The binder covers a patch of the toxin CcdB where short strands and their neighboring loops present a largely hydrophobic surface, edged by histidines and charged side chains. It is a nanobody, and it meets this patch with its three variable loops (CDR1, CDR2 and CDR3) and a little of its framework.

The target sequence: MRHLDVCINPDAAGSPDHPVPYLLVVQGDHVEVATSRVVIPLARLHPGSPVARELTPVVEVAGERLVVMSPLIAGIPVRDIGPAVASLTERHSEIRRAIDVLTGDF

The starting nanobody: QLQLVESGGGLVQAGGSMRLSCAASGSISIGMEGWHRQAPGKQRELVAAILDGETFYDDSVKGRFTISRDNTKNTVYLQMNSLKVEDTAVYYCARFAVESRRFRSYWGQGTQVTVSS

Backbone model:
């Protein structure tokens, strides 16, 4: 799995109404940690206000609009991350901006 | 294990208001808390959610429903105004959080909301 891969959330498998169908890999490809990845959950939601858009941007995966839930960023074991089914490389600057808002300005 | 208990449901006339409560036993760690509903013969759908003070709503309830959290009581509320018959459903509170390095979801037992015309 690579940077900005959209991976299946195993806890959502077989449940089309699960609020978090995917995990977005945000760990850089140059970071060689074998056992875990830093991910952000993608949720079936709509932002309640415009101010949340930079921290929690909306993306599209397989025709479905999802919110990048940046405050739930976490390192989780690779075995708890499903296979990659899409990539958000074309949305790189929005994802980078969300992480910058979360962690400060670099 | 985290337990969620809903309360506040019942019968209300269309145009009326109702407040649901969801009390949680457990940690105040960062997590997404929300309300889902399941009408007869339909799949469960997300109604509203709150994460670290930011709120999210389904389009069918936006402007009518308000989700809020009281951190001192570890309780999440759903204020439902201008209720419609199509809002009739079992309402479940839920929490999605990272626990033990895994994204986990917890569900309450549900509370019935019935809106009569």
């Amino acid at each position: 799995m690579r940077h900005l891969d959209v991976c299946i959330n195993p806890d959502a498998a077989g449940s089309p109404d699960h609020p978090v169908p995917y995990l977005l890999v945000v760990q850089g490809d140059h970071v060689e940690v074998a056992t875990s990845r830093v991910v952000i959950p993608l949720a079936r939601l709509h932002p309640g206000s415009p101010v949340a858009r930079e921290l929690t941007p909306v993306v599209e995966v397989a025709g479905e609009r999802l919110v990048v839930m940046s405050p739930l960023i976490a390192g989780i074991p690779v075995r708890d991350i499903g296979p990659a089914v899409a990539s958000l490389t074309e949305r790189h600057s929005e994802i980078r901006r969300a992480i910058d808002v979360l962690t400060g300005d670099f | 294990q985290l337990q969620l208990v809903e309360s506040g449901g019942g019968l209300v006339q269309a145009g009326g208001s109702m407040r649901l409560s969801c009390a949680a036993s457990g940690s105040i760690s960062i997590g997404m808390e929300g309300w889902h509903r399941q009408a007869p013969g339909k799949q469960r759908e997300l109604v509203a959610a709150i994460l670290d003070g930011e709120t999210f709503y389904d389009d069918s309830v936006k402007g009518r429903f308000t989700i809020s959290r009281d951190n001192t009581k570890n309780t999440v509320y759903l204020q439902m105004n201008s209720l419609k018959v199509e809002d009739t459903a079992v309402y479940y509170c839920a929490r999605f959080a990272v626990e033990s390095r895994r994204f986990r979801s917890y569900w309450g037992q549900g509370t019935q909301v019935t809106v009569s015309s």

Every structure and binding effect here is a model's prediction, not an experimental finding. Residues are numbered sequentially along each chain, not by an antibody scheme. Each mutant changes the working design, meaning the best nanobody so far, and is compared with it.

How is predicted binding affected by Ala49 to Phe, at a CDR2 position that rests against the target's Leu45? Negatively. Phe49 meets the target's Pro50 instead, the pose shifts, and the binder's Leu46 and Phe96 lose contacts. The ring probably needs more room than this spot offers, so alanine stays.

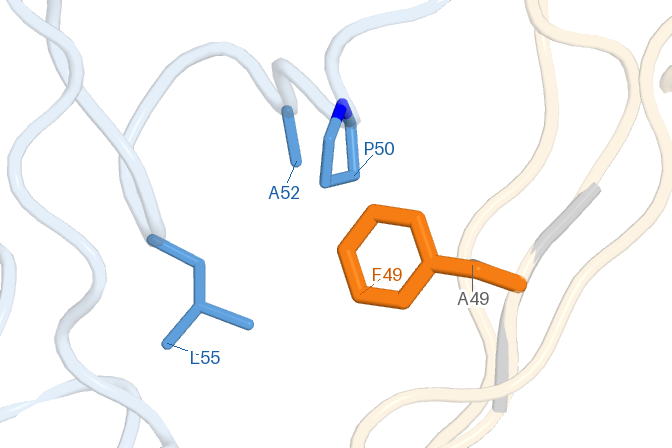
Ala49 to Phe, with the old binder laid onto the new pose, shows the old side chain in gray, the new in orange, and the target's Pro50, Ala52 and Leu55 in blue. These views use one predicted model apiece and draw its polar contacts as dashes; the text counts only contacts that most of the models share.

Does Phe56 to Leu tend to improve or spoil binding, given that this CDR2 ring touches the target's Leu45, His46, Pro47 and Met69? It is predicted to spoil it badly. No reliable pose emerges, so the new contacts are unknown. Leucine is also hydrophobic, but may be too small to span these loops.

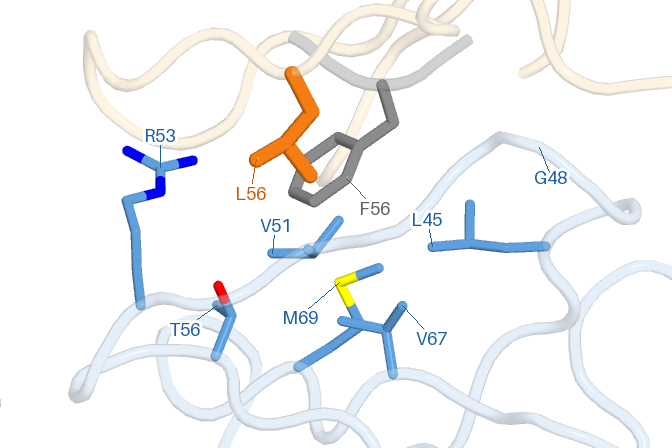
Phe56 to Leu is shown with the target's Leu45, Val67 and Met69.

With Phe56 to Trp, replacing that same ring, is the nanobody expected to hold on as well as before? Yes, and even better, so this becomes the working design. Trp56 keeps the target's Leu45 and Met69 and trades His46 and Pro47 for the target's Thr56 and Val67. Elsewhere, the binder's Glu54 reaches the target's Arg53, and the binder's Arg102 moves its salt bridge from the target's Asp11 to Asp80. A broader ring seems to cover this hydrophobic patch more fully.

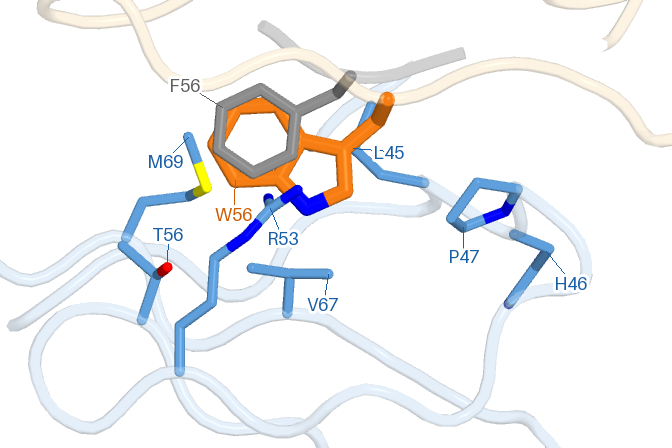
Phe56 to Trp is shown with the target's Leu45, Thr56, Val67 and Met69.

Is predicted binding gained or reduced with Met32 to Leu, where the CDR1 methionine lies against the target's Ala43, Leu45 and Met69? Gained, and Leu32 joins Trp56 in the working design. Of those partners leucine keeps only Leu45, while the binder's Ile30 gains the target's Leu72 and the binder's Asp58 hydrogen-bonds to the target's His46. A less flexible side chain may help the surrounding loops settle.

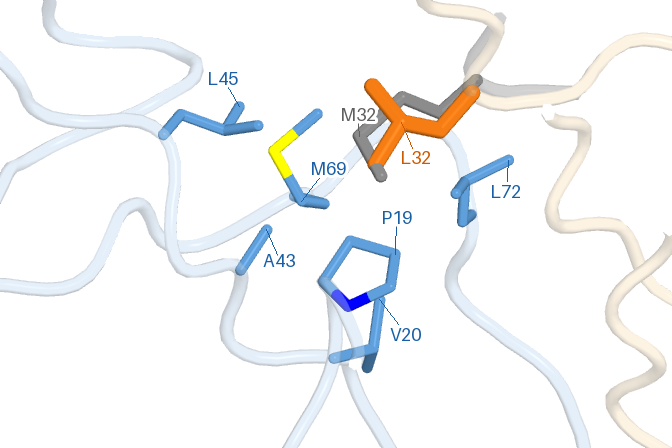
Met32 to Leu is shown with the target's Ala43, Leu45 and Met69.

How is modelled binding affected by Arg101 to Gly, at a CDR3 position that only grazes the target's Ser36, Gly75, Ile76 and Pro77? It isn't, really, and the working design stands. Glycine still brushes Ile76 and Pro77, and the long side chain apparently contributes little.

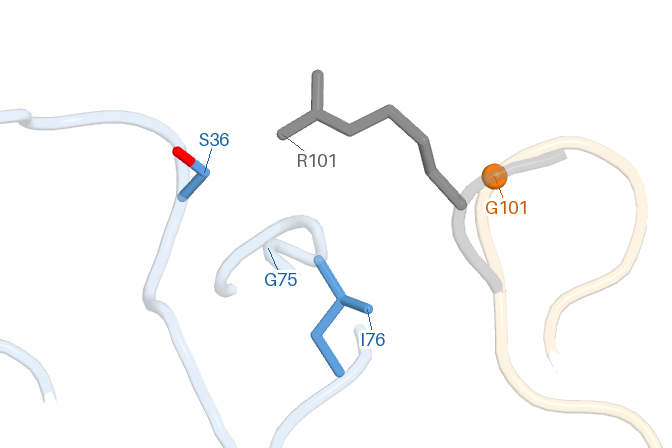
Arg101 to Gly is shown with the target's Ser36, Gly75 and Ile76.

Does Arg102 to Asn, replacing the CDR3 residue that forms a salt bridge with the target's Asp80, tend to improve or spoil binding? It spoils it in the prediction. Asn102 still touches Asp80 and hydrogen-bonds to it, but a neutral amide is probably a poorer partner for that acid than a positive charge.

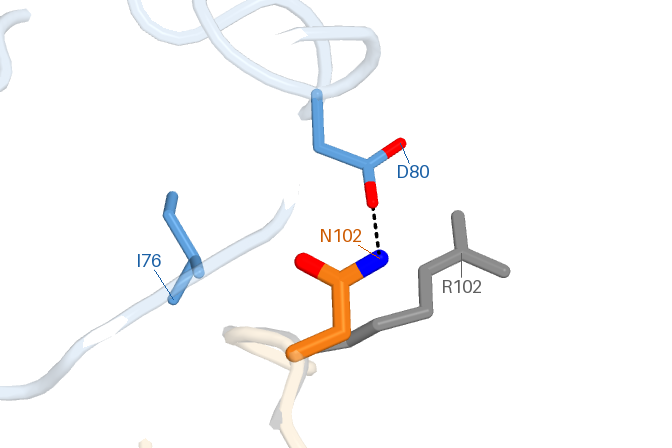
Arg102 to Asn is shown with the target's Ile76 and Asp80.

Does the nanobody hold on as well with Gly31 to Met in CDR1 and Val98 to Arg in CDR3, where both old residues skim the target's Leu72 and the valine also skims Ala74? No, it is predicted to hold on less well. Met31 stays peripheral, while Arg98 meets Ala74 and hydrogen-bonds to the backbone of the target's Gly75. The binder's Asp58 loses its bond to the target's His46, which may offset those gains, but neither change can be singled out.

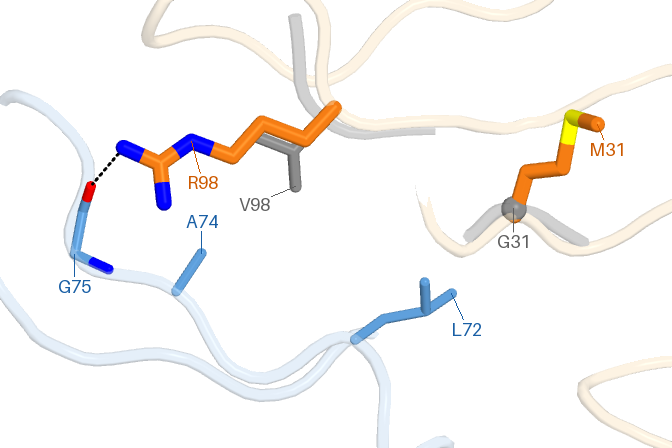
Val98 to Arg and Gly31 to Met are shown with the target's Leu72, Ala74 and Gly75.

Is predicted binding gained or reduced with Leu32 to Gly and Tyr57 to Phe, where the leucine rests on the target's Leu45 and the CDR2 tyrosine just reaches the target's His46? Greatly reduced. Gly32 only brushes the target's Leu72, Phe57 lies loosely by the target's Pro47 and Gly48, and the binder's Phe96 swaps some partners. Emptying a hydrophobic position is a plausible cause, though the changes are not tested separately.

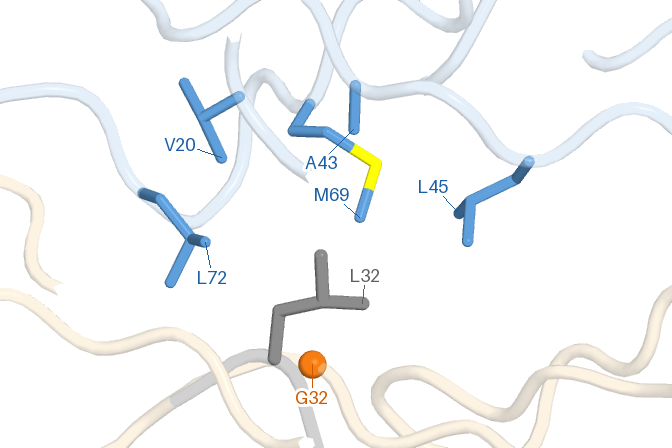
Leu32 to Gly is shown with the target's Leu45, Met69 and Leu72.

How is computed binding affected by Asp58 to Glu, lengthening the CDR2 acid that hydrogen-bonds to the target's His46? Hardly at all, and aspartate stays. Glu58 finds no lasting partner, which suggests that this hydrogen bond is dispensable.

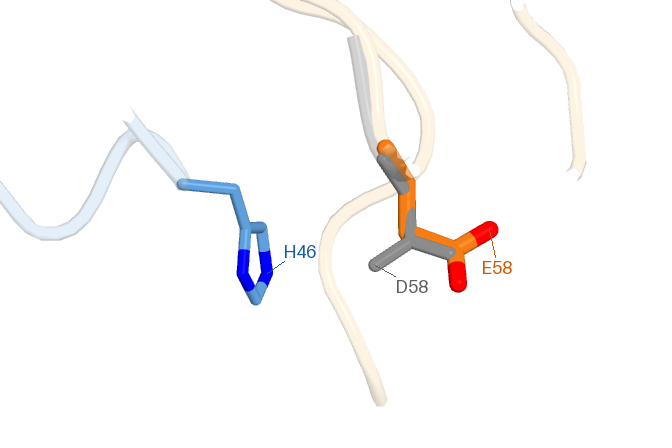
Asp58 to Glu is shown with the target's His46.

Does Arg101 to Lys, at the light contact with the target's Ser36 and Gly75 through Pro77, tend to improve or spoil predicted binding? It seems to do neither, and is not kept. Lysine retains the charge and skims Ile76 and Pro77, probably too lightly to matter.

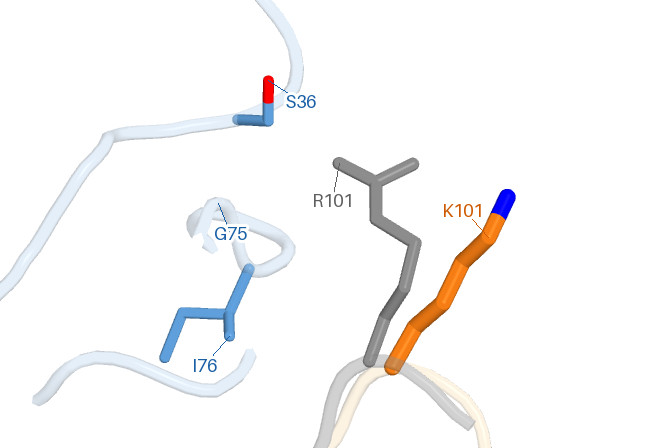
Arg101 to Lys is shown with the target's Ser36, Gly75 and Ile76.

Does the nanobody hold on as well with Ala49 to Leu and Asp58 to Phe, where the alanine now just grazes the target's Leu45 and the aspartate bonds to the target's His46? No, its modelled grip is weaker. Leu49 makes only faint contacts around Leu45, and Phe58 lies against the target's His46 and Pro47. The binder's Leu32 and Phe96 lose the target's Leu45 and Leu72, respectively. Crowding at position 49 would fit the earlier phenylalanine result, but either change could be responsible.

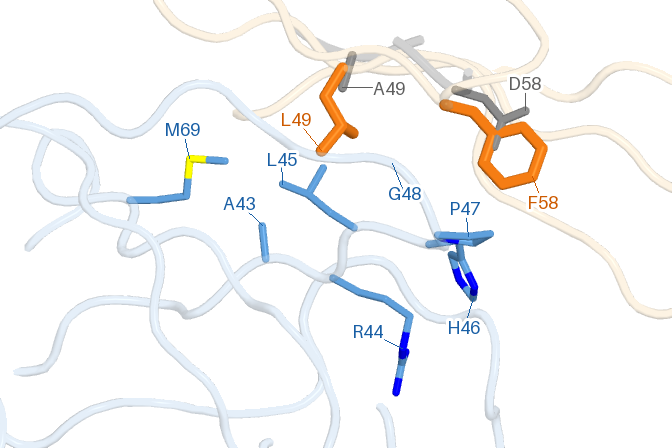
Asp58 to Phe and Ala49 to Leu are shown with the target's Leu45, His46, Pro47 and Met69.

Is predicted binding gained or reduced with Arg101 to Gln, removing the charge that skims the target's Ser36 and Gly75 through Pro77? Neither, so the working design stands. Gln101 lightly touches the target's Ile76, Pro77 and Asp80. Neither charge nor length appears to matter much here.

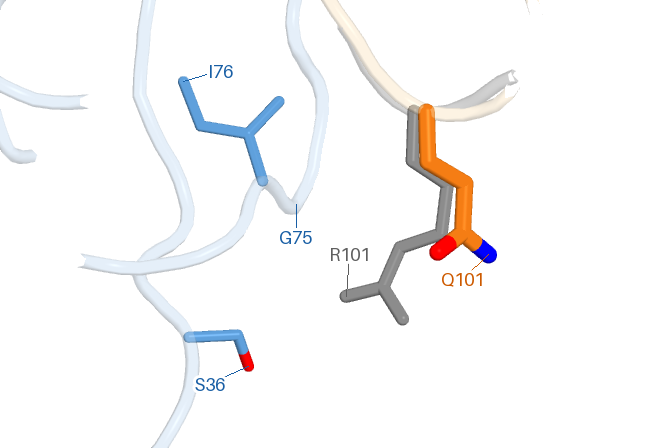
Arg101 to Gln is shown with the target's Ser36, Gly75 and Ile76.

How is modelled binding affected by Leu32 to Glu, at the CDR1 contact with the target's Leu45? Very negatively. The pose is too uncertain to read contacts from. A likely reason is the cost of taking a charged group out of water and placing it among hydrophobic side chains.

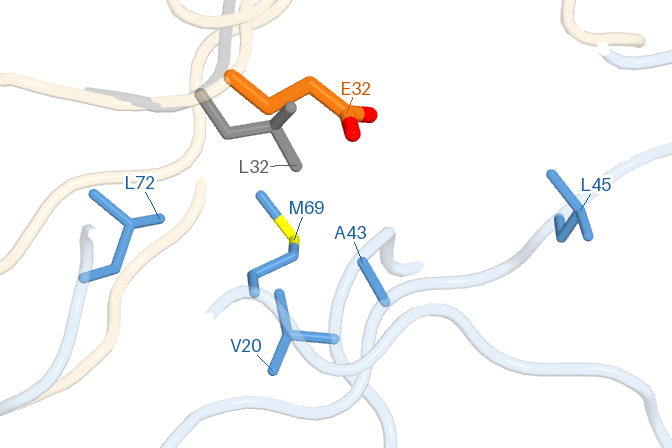
Leu32 to Glu is shown with the target's Val20, Leu45 and Met69.

Does Phe103 to Trp tend to improve or spoil binding, where this CDR3 ring nests among the target's strand residues Leu23, Val39, Pro41 and Ile76? It is predicted to spoil it. Trp103 loses Val39 and picks up the target's Leu72, while the binder's Phe96 loses both Pro41 and Leu72. The larger ring may sit less deeply and displace its neighbor.

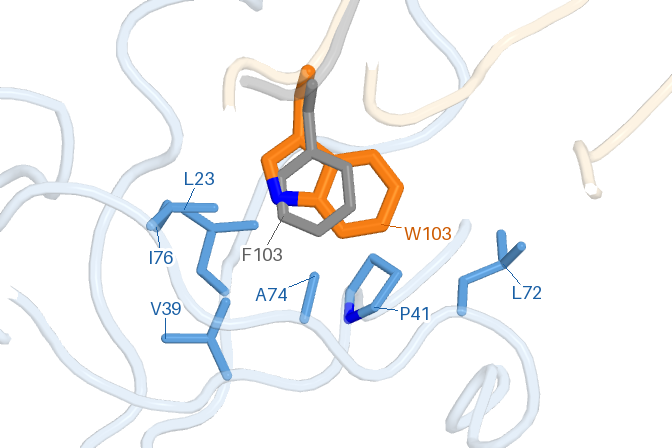
Phe103 to Trp is shown with the target's Leu23, Val39, Pro41, Leu72 and Ile76.

With Val98 to Ile, where the valine sits loosely by the target's Leu72 and Ala74, is the nanobody expected to hold on as well as before? Yes, about as well, though valine stays. Ile98 only skims the target's Ala74 and Ile76, so the extra carbon seems to fill nothing useful.

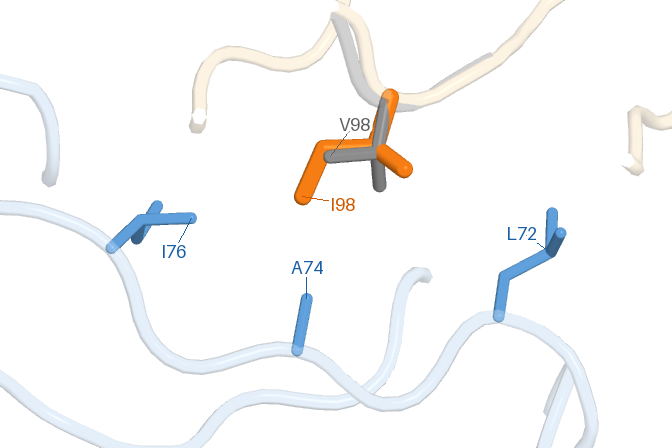
Val98 to Ile is shown with the target's Leu72, Ala74 and Ile76.

Is predicted binding gained or reduced with Thr55 to Tyr and Phe103 to Met, where the CDR2 threonine makes a backbone hydrogen bond with the target's Arg53 and the ring meets the target's Leu23, Val39, Pro41 and Ile76? Reduced. Tyr55 has no stable contact, and Met103 keeps the ring's other partners but loses Val39. That loss echoes the Trp103 mutant, although the missing hydrogen bond could also contribute.

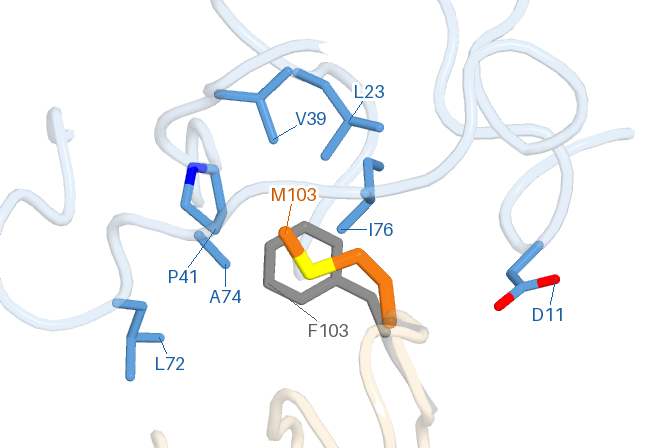
Phe103 to Met is shown with the target's Leu23, Val39, Pro41 and Ile76.

How is computed binding affected by Trp56 to Phe, restoring the original ring where tryptophan covers the target's Leu45, Val67 and Met69? Negatively. Phe56 touches the target's Leu45 and Pro50 but misses Val67 and Met69, and the binder's Leu32 comes away from Leu45. This again suggests that the patch suits the larger ring.

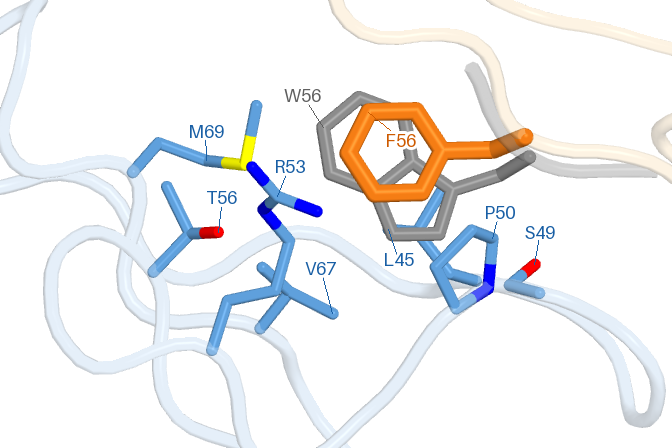
Trp56 to Phe is shown with the target's Leu45, Pro50, Val67 and Met69.

Does Arg102 to Trp, at the salt bridge with the target's Asp80, tend to improve or spoil predicted binding? It spoils it severely. Trp102 lies against the target's Ile76 and Pro77 and no longer engages Asp80. Hydrophobic contact apparently cannot replace the charge pair, and asparagine, which keeps a polar link, costs less.

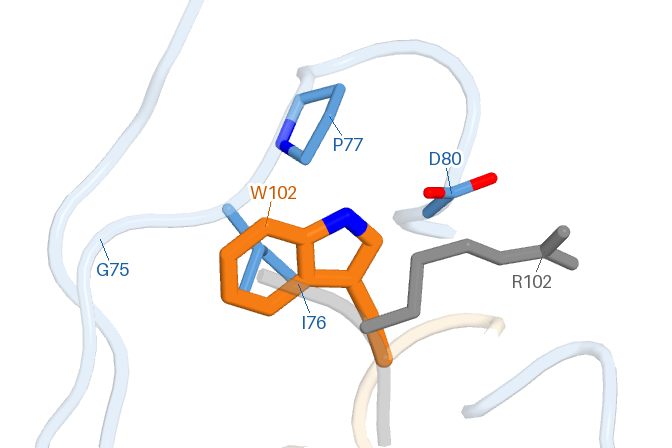
Arg102 to Trp is shown with the target's Ile76, Pro77 and Asp80.

Does the nanobody hold on as well with Arg101 to Gly and Ser105 to Thr, where the arginine grazes the target's Ser36 and Gly75 through Pro77, and the CDR3 serine touches and hydrogen-bonds to the target's His18? Yes, and even better in the prediction, so both changes enter the working design. Thr105 keeps the same links to His18, Gly101 remains peripheral, and the binder's Phe103 gains the target's Ala74. Gly101 alone brings that Ala74 contact without a benefit, which points to Thr105 or the combination. The contacts do not explain the gain, though threonine's branched side chain may steady the loop.

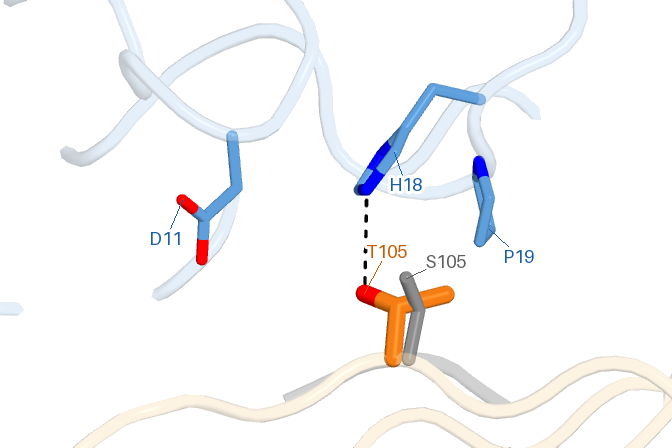
Ser105 to Thr is shown with the target's Asp11, His18 and Pro19.

Which design comes out best overall? The one carrying Met32 to Leu, Phe56 to Trp, Arg101 to Gly and Ser105 to Thr. It is predicted to bind far better than the start, and its interface is modelled with confidence.

Its sequence: QLQLVESGGGLVQAGGSMRLSCAASGSISIGLEGWHRQAPGKQRELVAAILDGETWYDDSVKGRFTISRDNTKNTVYLQMNSLKVEDTAVYYCARFAVESGRFRTYWGQGTQVTVSS

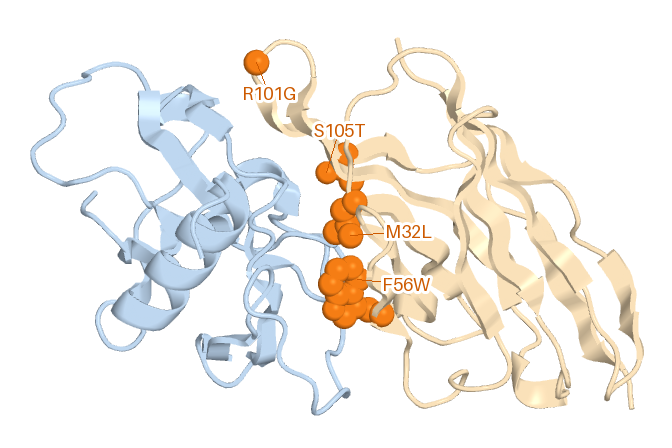
The whole final complex is shown with the target in pale blue, the binder in pale orange, and the side chains that differ from the start as orange spheres.

What, then, does this target want from a binder? The predictions favor hydrophobic side chains sized to their sites. On the patch formed by the target's Leu45, Val67 and Met69, binder position 56 does best with tryptophan, less well with phenylalanine and far worse with leucine. Beside it, position 32 favors leucine over methionine. Among the target's Leu23, Val39, Pro41 and Ile76, binder position 103 favors phenylalanine over the larger tryptophan. The binder's Ile30, Leu51 and Phe96, never varied here, complete the cover around the target's Leu72.

At the rim, the predictions favor the binder's Arg102 opposite the target's Asp80, and the binder's Thr105, together with Gly101, for the contact with the target's His18. The final model also pairs the binder's Arg44 and Glu54 with the target's Asp17 and Arg53, respectively, though their worth is untested. Binder position 101 tolerates varied side chains, and 58 and 98 accept conservative changes. The predictions argue against an acid at 32, a smaller side chain at 56, a larger ring at 103 and loss of the positive charge at 102, and probably also against bulk at 49 and an empty space at 32.